# Exploring a minibinder's interface with a DUF3168 protein

The target was a DUF3168 domain-containing protein from Hyphomicrobiales.

Target sequence: MPTETNIEVRLKKELKDAALGWSIAWPNQPYSGSKPYLVAQIVRIDRRDDTHDGTLTISQGRMIVTVVSEKGKSTRTSNTMADQVAAVFPHGKRMTVTGGEIVIMKPPLIQDGFPQDADWRTPVIIDYQAS

Starting minibinder: SELMEFLQQVKAEYEAAKAKGDPEALKDIIWELILGFGDQDSSELQALMSELYKIAEKSLDKMSISELIALAENYIEQVENILEANQ

Backbone model:
């Protein structure tokens, strides 16, 4: 059974290791790069025991990878970046992690981009389950 | 605690990477520290991981195996001290 720390590290490491060629701004760490870049965050949804077998804990959540780009410019680059992120986490992908395995539960959802201050933000939603 | 359990796992992985003399595994240890401790609700851990992150972004790919070992040991020890002080 993987811990939440191991799940988070494994998901973030998978994104980092894909070497997409874009900078990633990690939460609560300094970021000195320019746009465009990626931001990754984990949103935990549920953690439950499998009562049928009584032996399996399931953790459910999502990683939200946001493409941050220049407001007021073509969205072509940000759409390409979102597609590249989605391709790292295809539906059914399995990732070994200490204590278990992480599975991508759905095709990643590329949400509509939106403006925020000087940024254009395009979220990519990656639904996972670990056990 | 879950964070202390994770640190013990990182220490075991570090000892294996050191024994092999594997520079890529040693760099992975540095990133596991940053990714595992960098977003915790602890100003001490945040500050420490910010120092390590700056080193990793600028220098990690240029470090020798001995430099990677020294870096990993230093920051593993400091994380352990912080976690023990907070128990």
């Amino acid at each position: 059974m993987p811990t939440e720390t191991n799940i988070e590290v494994r998901l973030k490491k998978e994104l980092k290791d894909a070497a997409l060629g874009w900078s990633i701004a990690w939460p609560n760490q300094p970021y000195s790069g320019s746009k465009p870049y990626l931001v990754a965050q984990i949103v935990r949804i549920d953690r439950r025991d499998d009562t049928h077998d009584g032996t399996l804990t399931i953790s459910q959540g999502r990683m939200i990878v946001t493409v941050v780009s220049e407001k007021g410019k073509s969205t072509r680059t940000s759409n390409t970046m979102a597609d590249q992120v989605a391709a790292v986490f295809p539906h059914g992908k399995r990732m070994t992690v200490t204590g278990g395995e992480i599975v991508i539960m759905k095709p990643p959802l590329i949400q509509d981009g939106f403006p925020q201050d000087a940024d254009w933000r395009t979220p990519v939603i990656i639904d996972y389950q670990a056990s | 605690s879950e964070l202390m359990e994770f640190l013990q796992q990182v220490k075991a992985e570090y000892e294996a990477a050191k024994a092999k003399g594997d520079p890529e595994a040693l760099k992975d240890i540095i990133w596991e520290l940053i990714l595992g401790f960098g977003d915790q609700d602890s100003s001490e851990l945040q500050a420490l991981m910010s120092e390590l992150y700056k080193i990793a972004e600028k220098s990690l790919d240029k470090m020798s195996i001995s430099e990677l070992i020294a870096l990993a040991e230093n920051y593993i020890e400091q994380v352990e001290n912080i976690l023990e002080a907070n128990q």

Nothing here was measured: every structure and outcome is a prediction.

## Helix 2 and the following loop

L35F+D39S improved predicted binding. On binder helix 2, phenylalanine kept leucine's contacts with target V9, K12, K13 and W26 and also reached K16. In the binder loop, D39 had hydrogen-bonded to target N28 but sat near the negatively charged E8, whereas serine bonded to E8 itself. Broader packing and less repulsion could both have helped. This variant became the template, the running best on which further mutations were made.

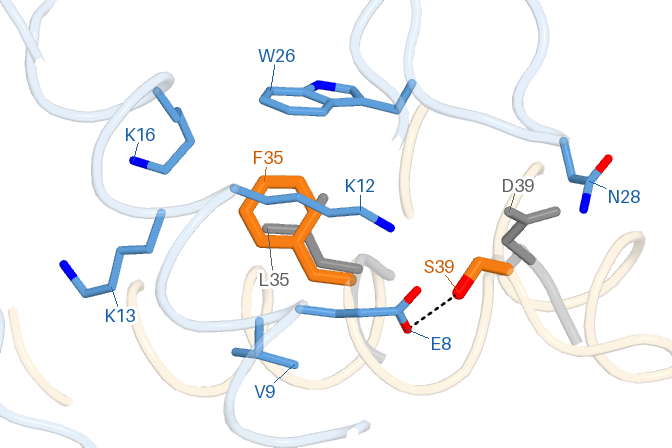
L35F+D39S near target E8, V9, K12, K13, K16 and W26, with old side chains gray, new ones orange and target residues blue. Throughout, dashed lines are the polar contacts of just the one model drawn; the text follows the consensus of the predictions, so the two can differ.

## Helix 1 and its neighbors

E2W+E13T ranked far worse than the template. Binder E2 had hydrogen-bonded to the backbone and side chain of target T5; tryptophan, lacking the carboxylate, merely rested against target E4. T13 lost a faint contact with target T98, and binder F6 left target N6. The missing hydrogen bonds seemed the likeliest cost.

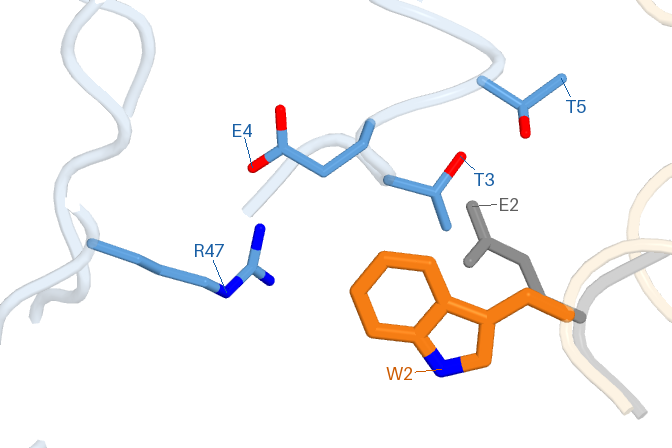
E2W beside target T3, E4, T5 and R47.

The calculation strongly disfavored E2R+F35Q+G38I. It could not place the binder reliably, so the new contacts were unknown. The mutations removed both the carboxylate and the aromatic ring, and added a branched side chain where binder G38's backbone had bonded to target Q29.

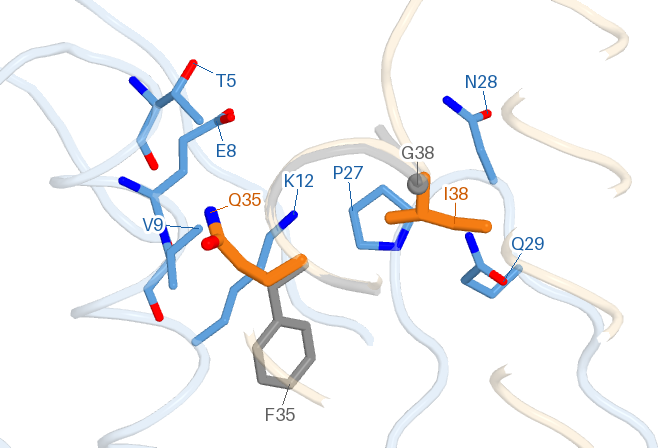
F35Q+G38I laid onto the template's pose, near target V9, K12, P27 and Q29.

## Around the target's W26–P30 loop

With G38N+S50Y+Y53M, predicted binding was essentially unchanged, and the template stayed. Binder positions 38 and 50 gave up their hydrogen bonds to target Q29, but Y50 lay against target Q29 and P30, and M53 against W26 and Q29. New bonds from binder N38, F35 and S39 to target K12 may have offset the losses.

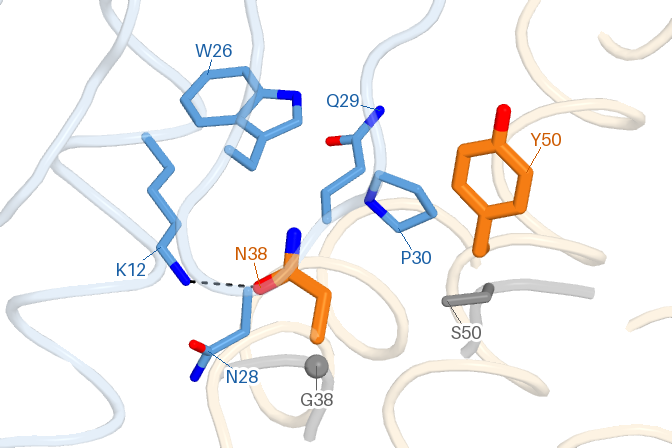
G38N+S50Y among target K12, W26, N28, Q29 and P30.

D41R ranked about level with the template and was not kept. Neither side chain at this binder loop position held a lasting target contact, which probably explained why reversing the charge mattered so little.

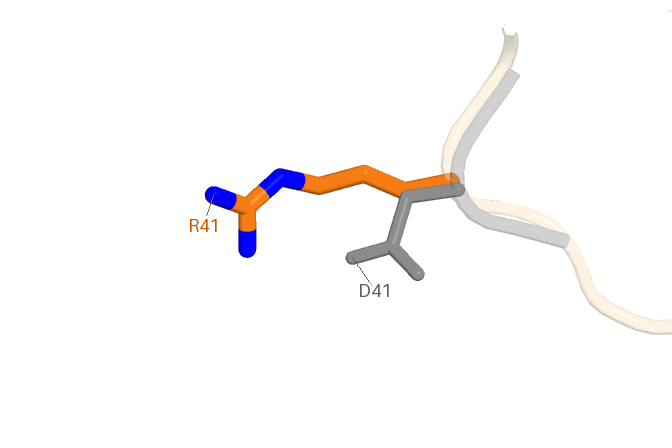
D41R, with no target residue near enough to draw.

## Facing the target's N-terminal helix

E2P+F6D+S50T sharply reduced predicted binding and gave no dependable model of the complex. In the template, binder F6 had covered target T5, N6 and V9, and burying an aspartate there would plausibly be costly. Proline also removed the side chain that bonded to target T5, while threonine added bulk beside target Q29.

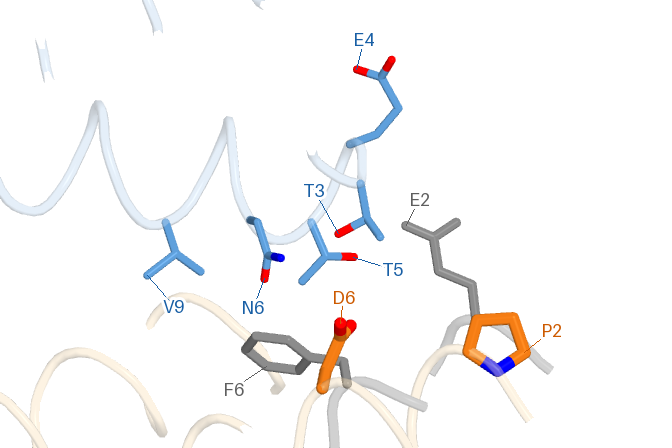
F6D+E2P beside target T3, E4, T5, N6 and V9.

Q9H+D28Q+G38D ranked far worse, again with the binder's placement uncertain. The original residues had supplied a hydrogen bond to target N6, a salt bridge to K13 and a backbone bond to Q29, respectively. Neutral glutamine could not preserve that salt bridge, but any of the mutations might have contributed.

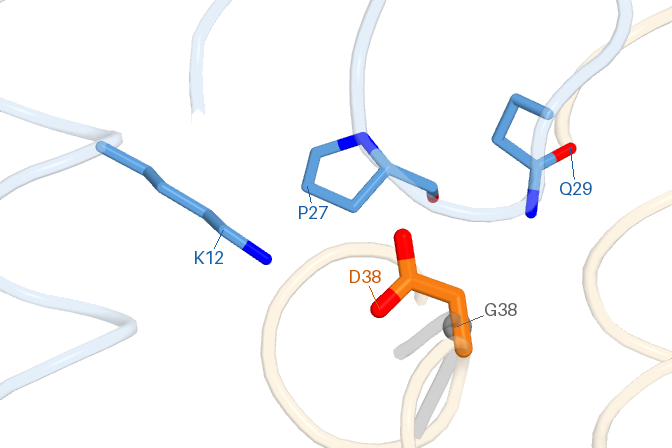
G38D near target K12, P27 and Q29.

F35L+G38M was expected to reduce affinity. The smaller leucine no longer reached target K16. Methionine touched target W26 and Q29, but the backbone bonds from binder positions 38 and 50 to Q29 disappeared. The added packing apparently did not repay these losses.

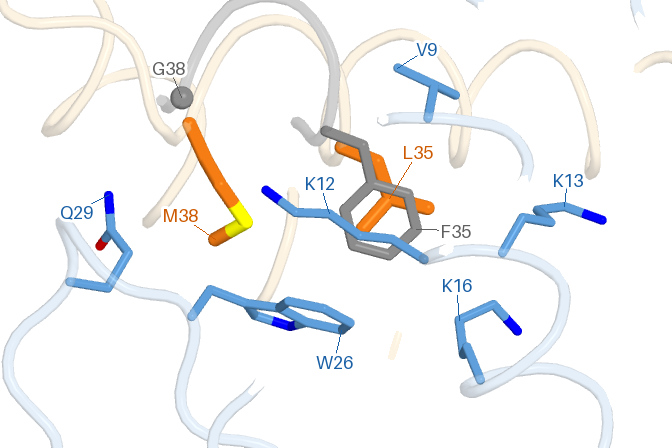
F35L+G38M with target V9, K12, K13, K16, W26 and Q29.

## Across helices 1, 2 and 3

Predicted binding fell steeply with E13D+E32R+Y53N. On binder helix 3, Y53 had lain against target W26 and P30, while the short, polar asparagine only grazed W26 and Q29. R32 retained contact with target V9, and D13 had no stable partner. Poor coverage of W26 was a plausible cause, although binder F6 and S50 also lost contacts.

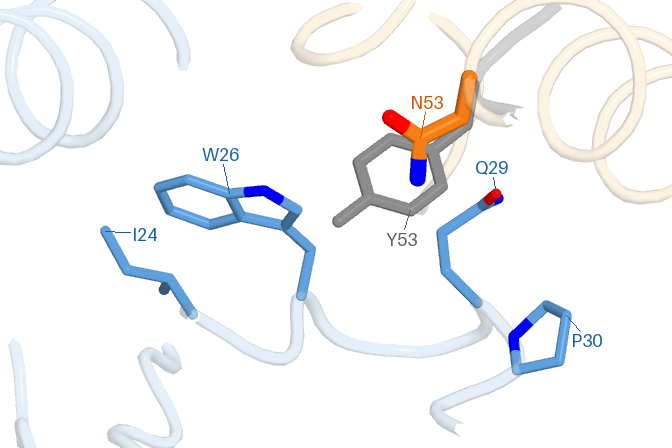
Y53N facing target I24, W26, Q29 and P30.

A12N made no real difference to the ranking and was left behind. This helix 1 position did not steadily engage the target as either residue, so the added amide presumably had little to offer.

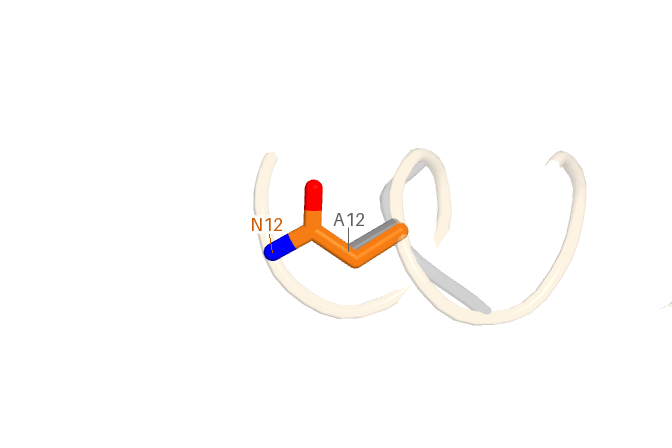
A12N, with no target residue within drawing range.

Q9D+F35L+S39D was disfavored by the calculation. Binder D9 preserved glutamine's contacts with target N6 and T98, while the other mutations restored the starting residues. Leucine lost target K16, and D39 again put negative charge near target E8. A new salt bridge from D39 to target K12 was seemingly too little compensation.

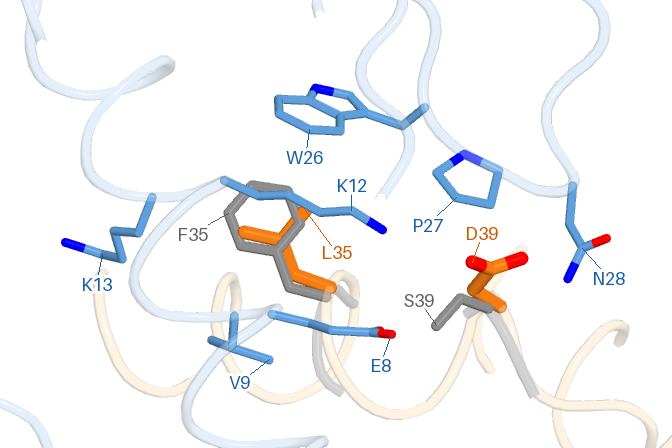
F35L+S39D near target E8, V9, K12, K13, W26 and P27.

E2S+F35L ranked worse than the template. Serine, probably too short, did not replace glutamate's bonds to target T5, and leucine once more fell short of target K16. Binder E32 also left target V9, and binder S50 lost its backbone bond to target Q29.

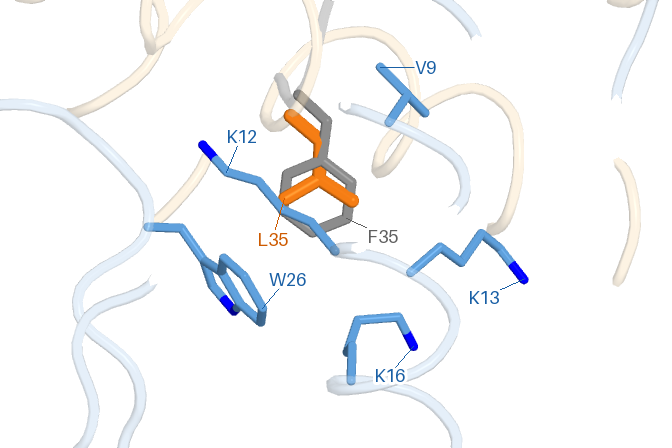
F35L against target V9, K12, K13, K16 and W26.

For E2R+Q9D, the expected loss of affinity was large. Arginine found no lasting partner in place of target T5, and D9 only brushed target N6 and T98. Binder F35, Q46 and S50 lost contacts too. Because D9 had kept its partners in an earlier variant, its behavior probably depended on the accompanying mutations.

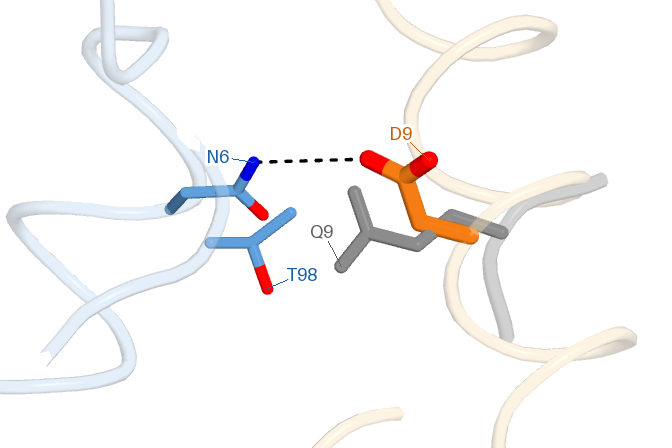
Q9D beside target N6 and T98.

## The surroundings of target Q29

G38S left predicted binding about the same and was not adopted. Glycine's backbone bond to target Q29 gave way to one with N28, while serine nestled against Q29. Glycine therefore appeared replaceable here, at least by a small polar residue.

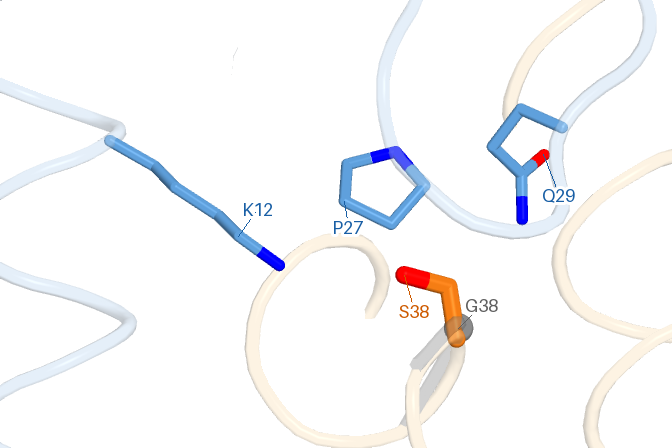
G38S near target K12, P27 and Q29.

G36A+S50A+I65V was favored by the calculation and became the template. A50 lost serine's side-chain bond to target Q29 but kept the backbone bond and its contact with target P30. A36, like glycine, only skimmed target T5 and V9, and position 65 on helix 4 stayed out of contact. Elsewhere, binder Q9 and F35 gained hydrogen bonds to target T98 and K12, respectively. Contacts at the mutated sites did not explain the gain; alanine's preference for helices may have contributed.

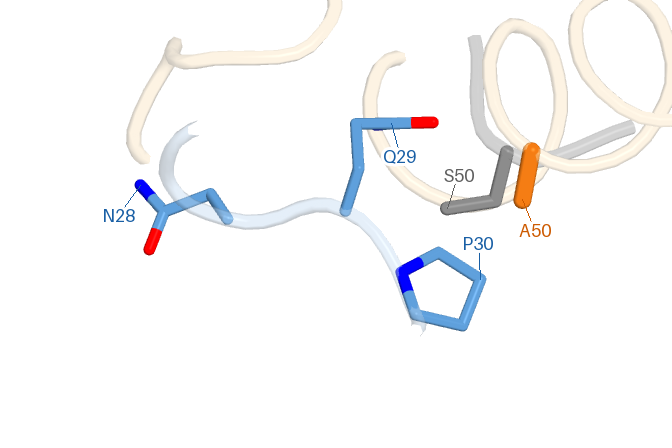
S50A beside target N28, Q29 and P30.

Y53L ranked better than this new template and was carried forward. Tyrosine had contacted target W26, and leucine met both W26 and Q29. Binder Q40 and Q46 gained hydrogen bonds to target N28, while binder S39 lost one. A smaller but still hydrophobic side chain may have let helix 3 settle more snugly against the target loop.

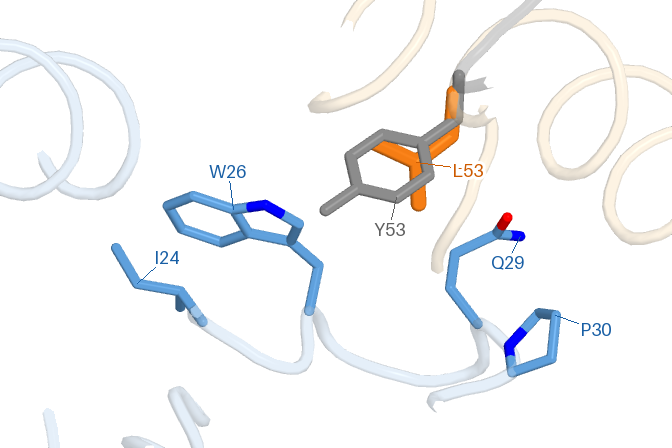
Y53L facing target I24, W26, Q29 and P30.

## Around target K12 and K13

With D28Q+S39L+M49W, predicted binding was greatly reduced. Q28 touched target K13 without the former salt bridge, and L39 traded serine's hydrogen bond to target K12 for contact with the charged E8. Where methionine had grazed target Q29, tryptophan spread across W26, N28 and Q29. Yet binder F35, G38 and Q40 all lost backbone bonds, suggesting that the added bulk disturbed the fit.

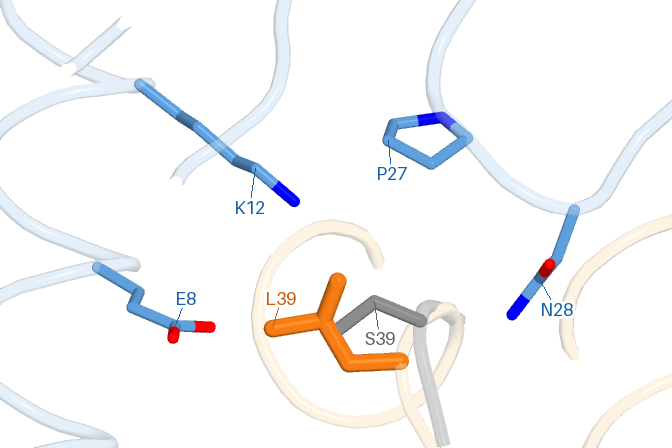
S39L among target E8, K12, P27 and N28.

Q9R+E13Y+F35N ranked far below the template, and no trustworthy binding arrangement emerged. Binder Q9 had bonded to target N6 and T98, with E13 at the fringe of T98, so larger residues may have fitted poorly there. Asparagine was also unlikely to replace the broad nonpolar surface of F35.

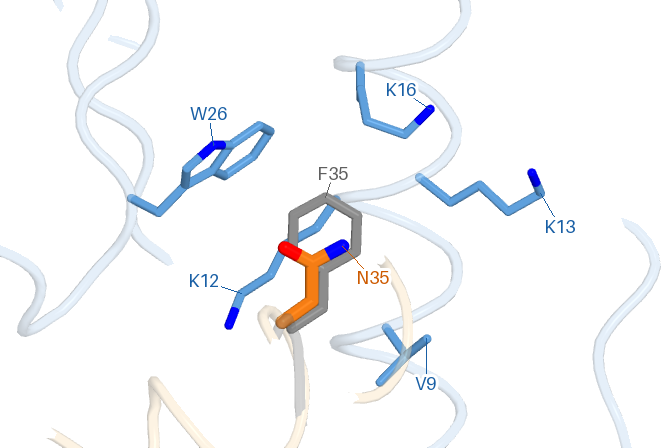
F35N laid onto the template's pose, near target V9, K12, K13, K16 and W26.

## The whole interface

The best design combined L35F+G36A+D39S+S50A+Y53L+I65V. It ranked far better than the start, and its interface was predicted with confidence.

Final sequence: SELMEFLQQVKAEYEAAKAKGDPEALKDIIWELIFAFGSQDSSELQALMAELLKIAEKSLDKMSVSELIALAENYIEQVENILEANQ

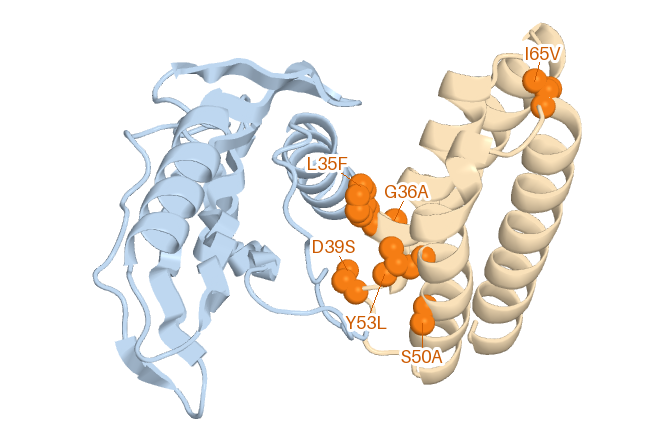
The final complex, with the target pale blue, the binder pale orange and side chains that differ from the start as orange spheres.

Against the target's helix, the predictions favored aromatic packing flanked by polar contacts. Binder F35 spanned target V9, K12, K13, K16 and the nearby W26, supported by binder F6 and W31. Binder E2 offered a carboxylate to target T5, Q9 an amide to N6 and T98, and D28 a negative charge to K13. Every variant that replaced E2, F6, Q9, D28 or F35 ranked worse, although none changed one of them alone.

Along the target's W26–P30 loop, the predictions favored modest side chains and backbone hydrogen bonds to N28 and Q29. On the binder, that meant glycine or serine at 38, a small neutral polar residue at 39, and alanine at 50, introduced together with A36 and V65. Position 53 suited a medium-sized hydrophobic residue, and leucine there was the only improvement traced to a single mutation.

The disfavored combinations argued against negative charge at binder position 39 near target E8, polar replacements at binder positions 6, 35 and 53, and bulk that gained packing at the expense of backbone hydrogen bonds.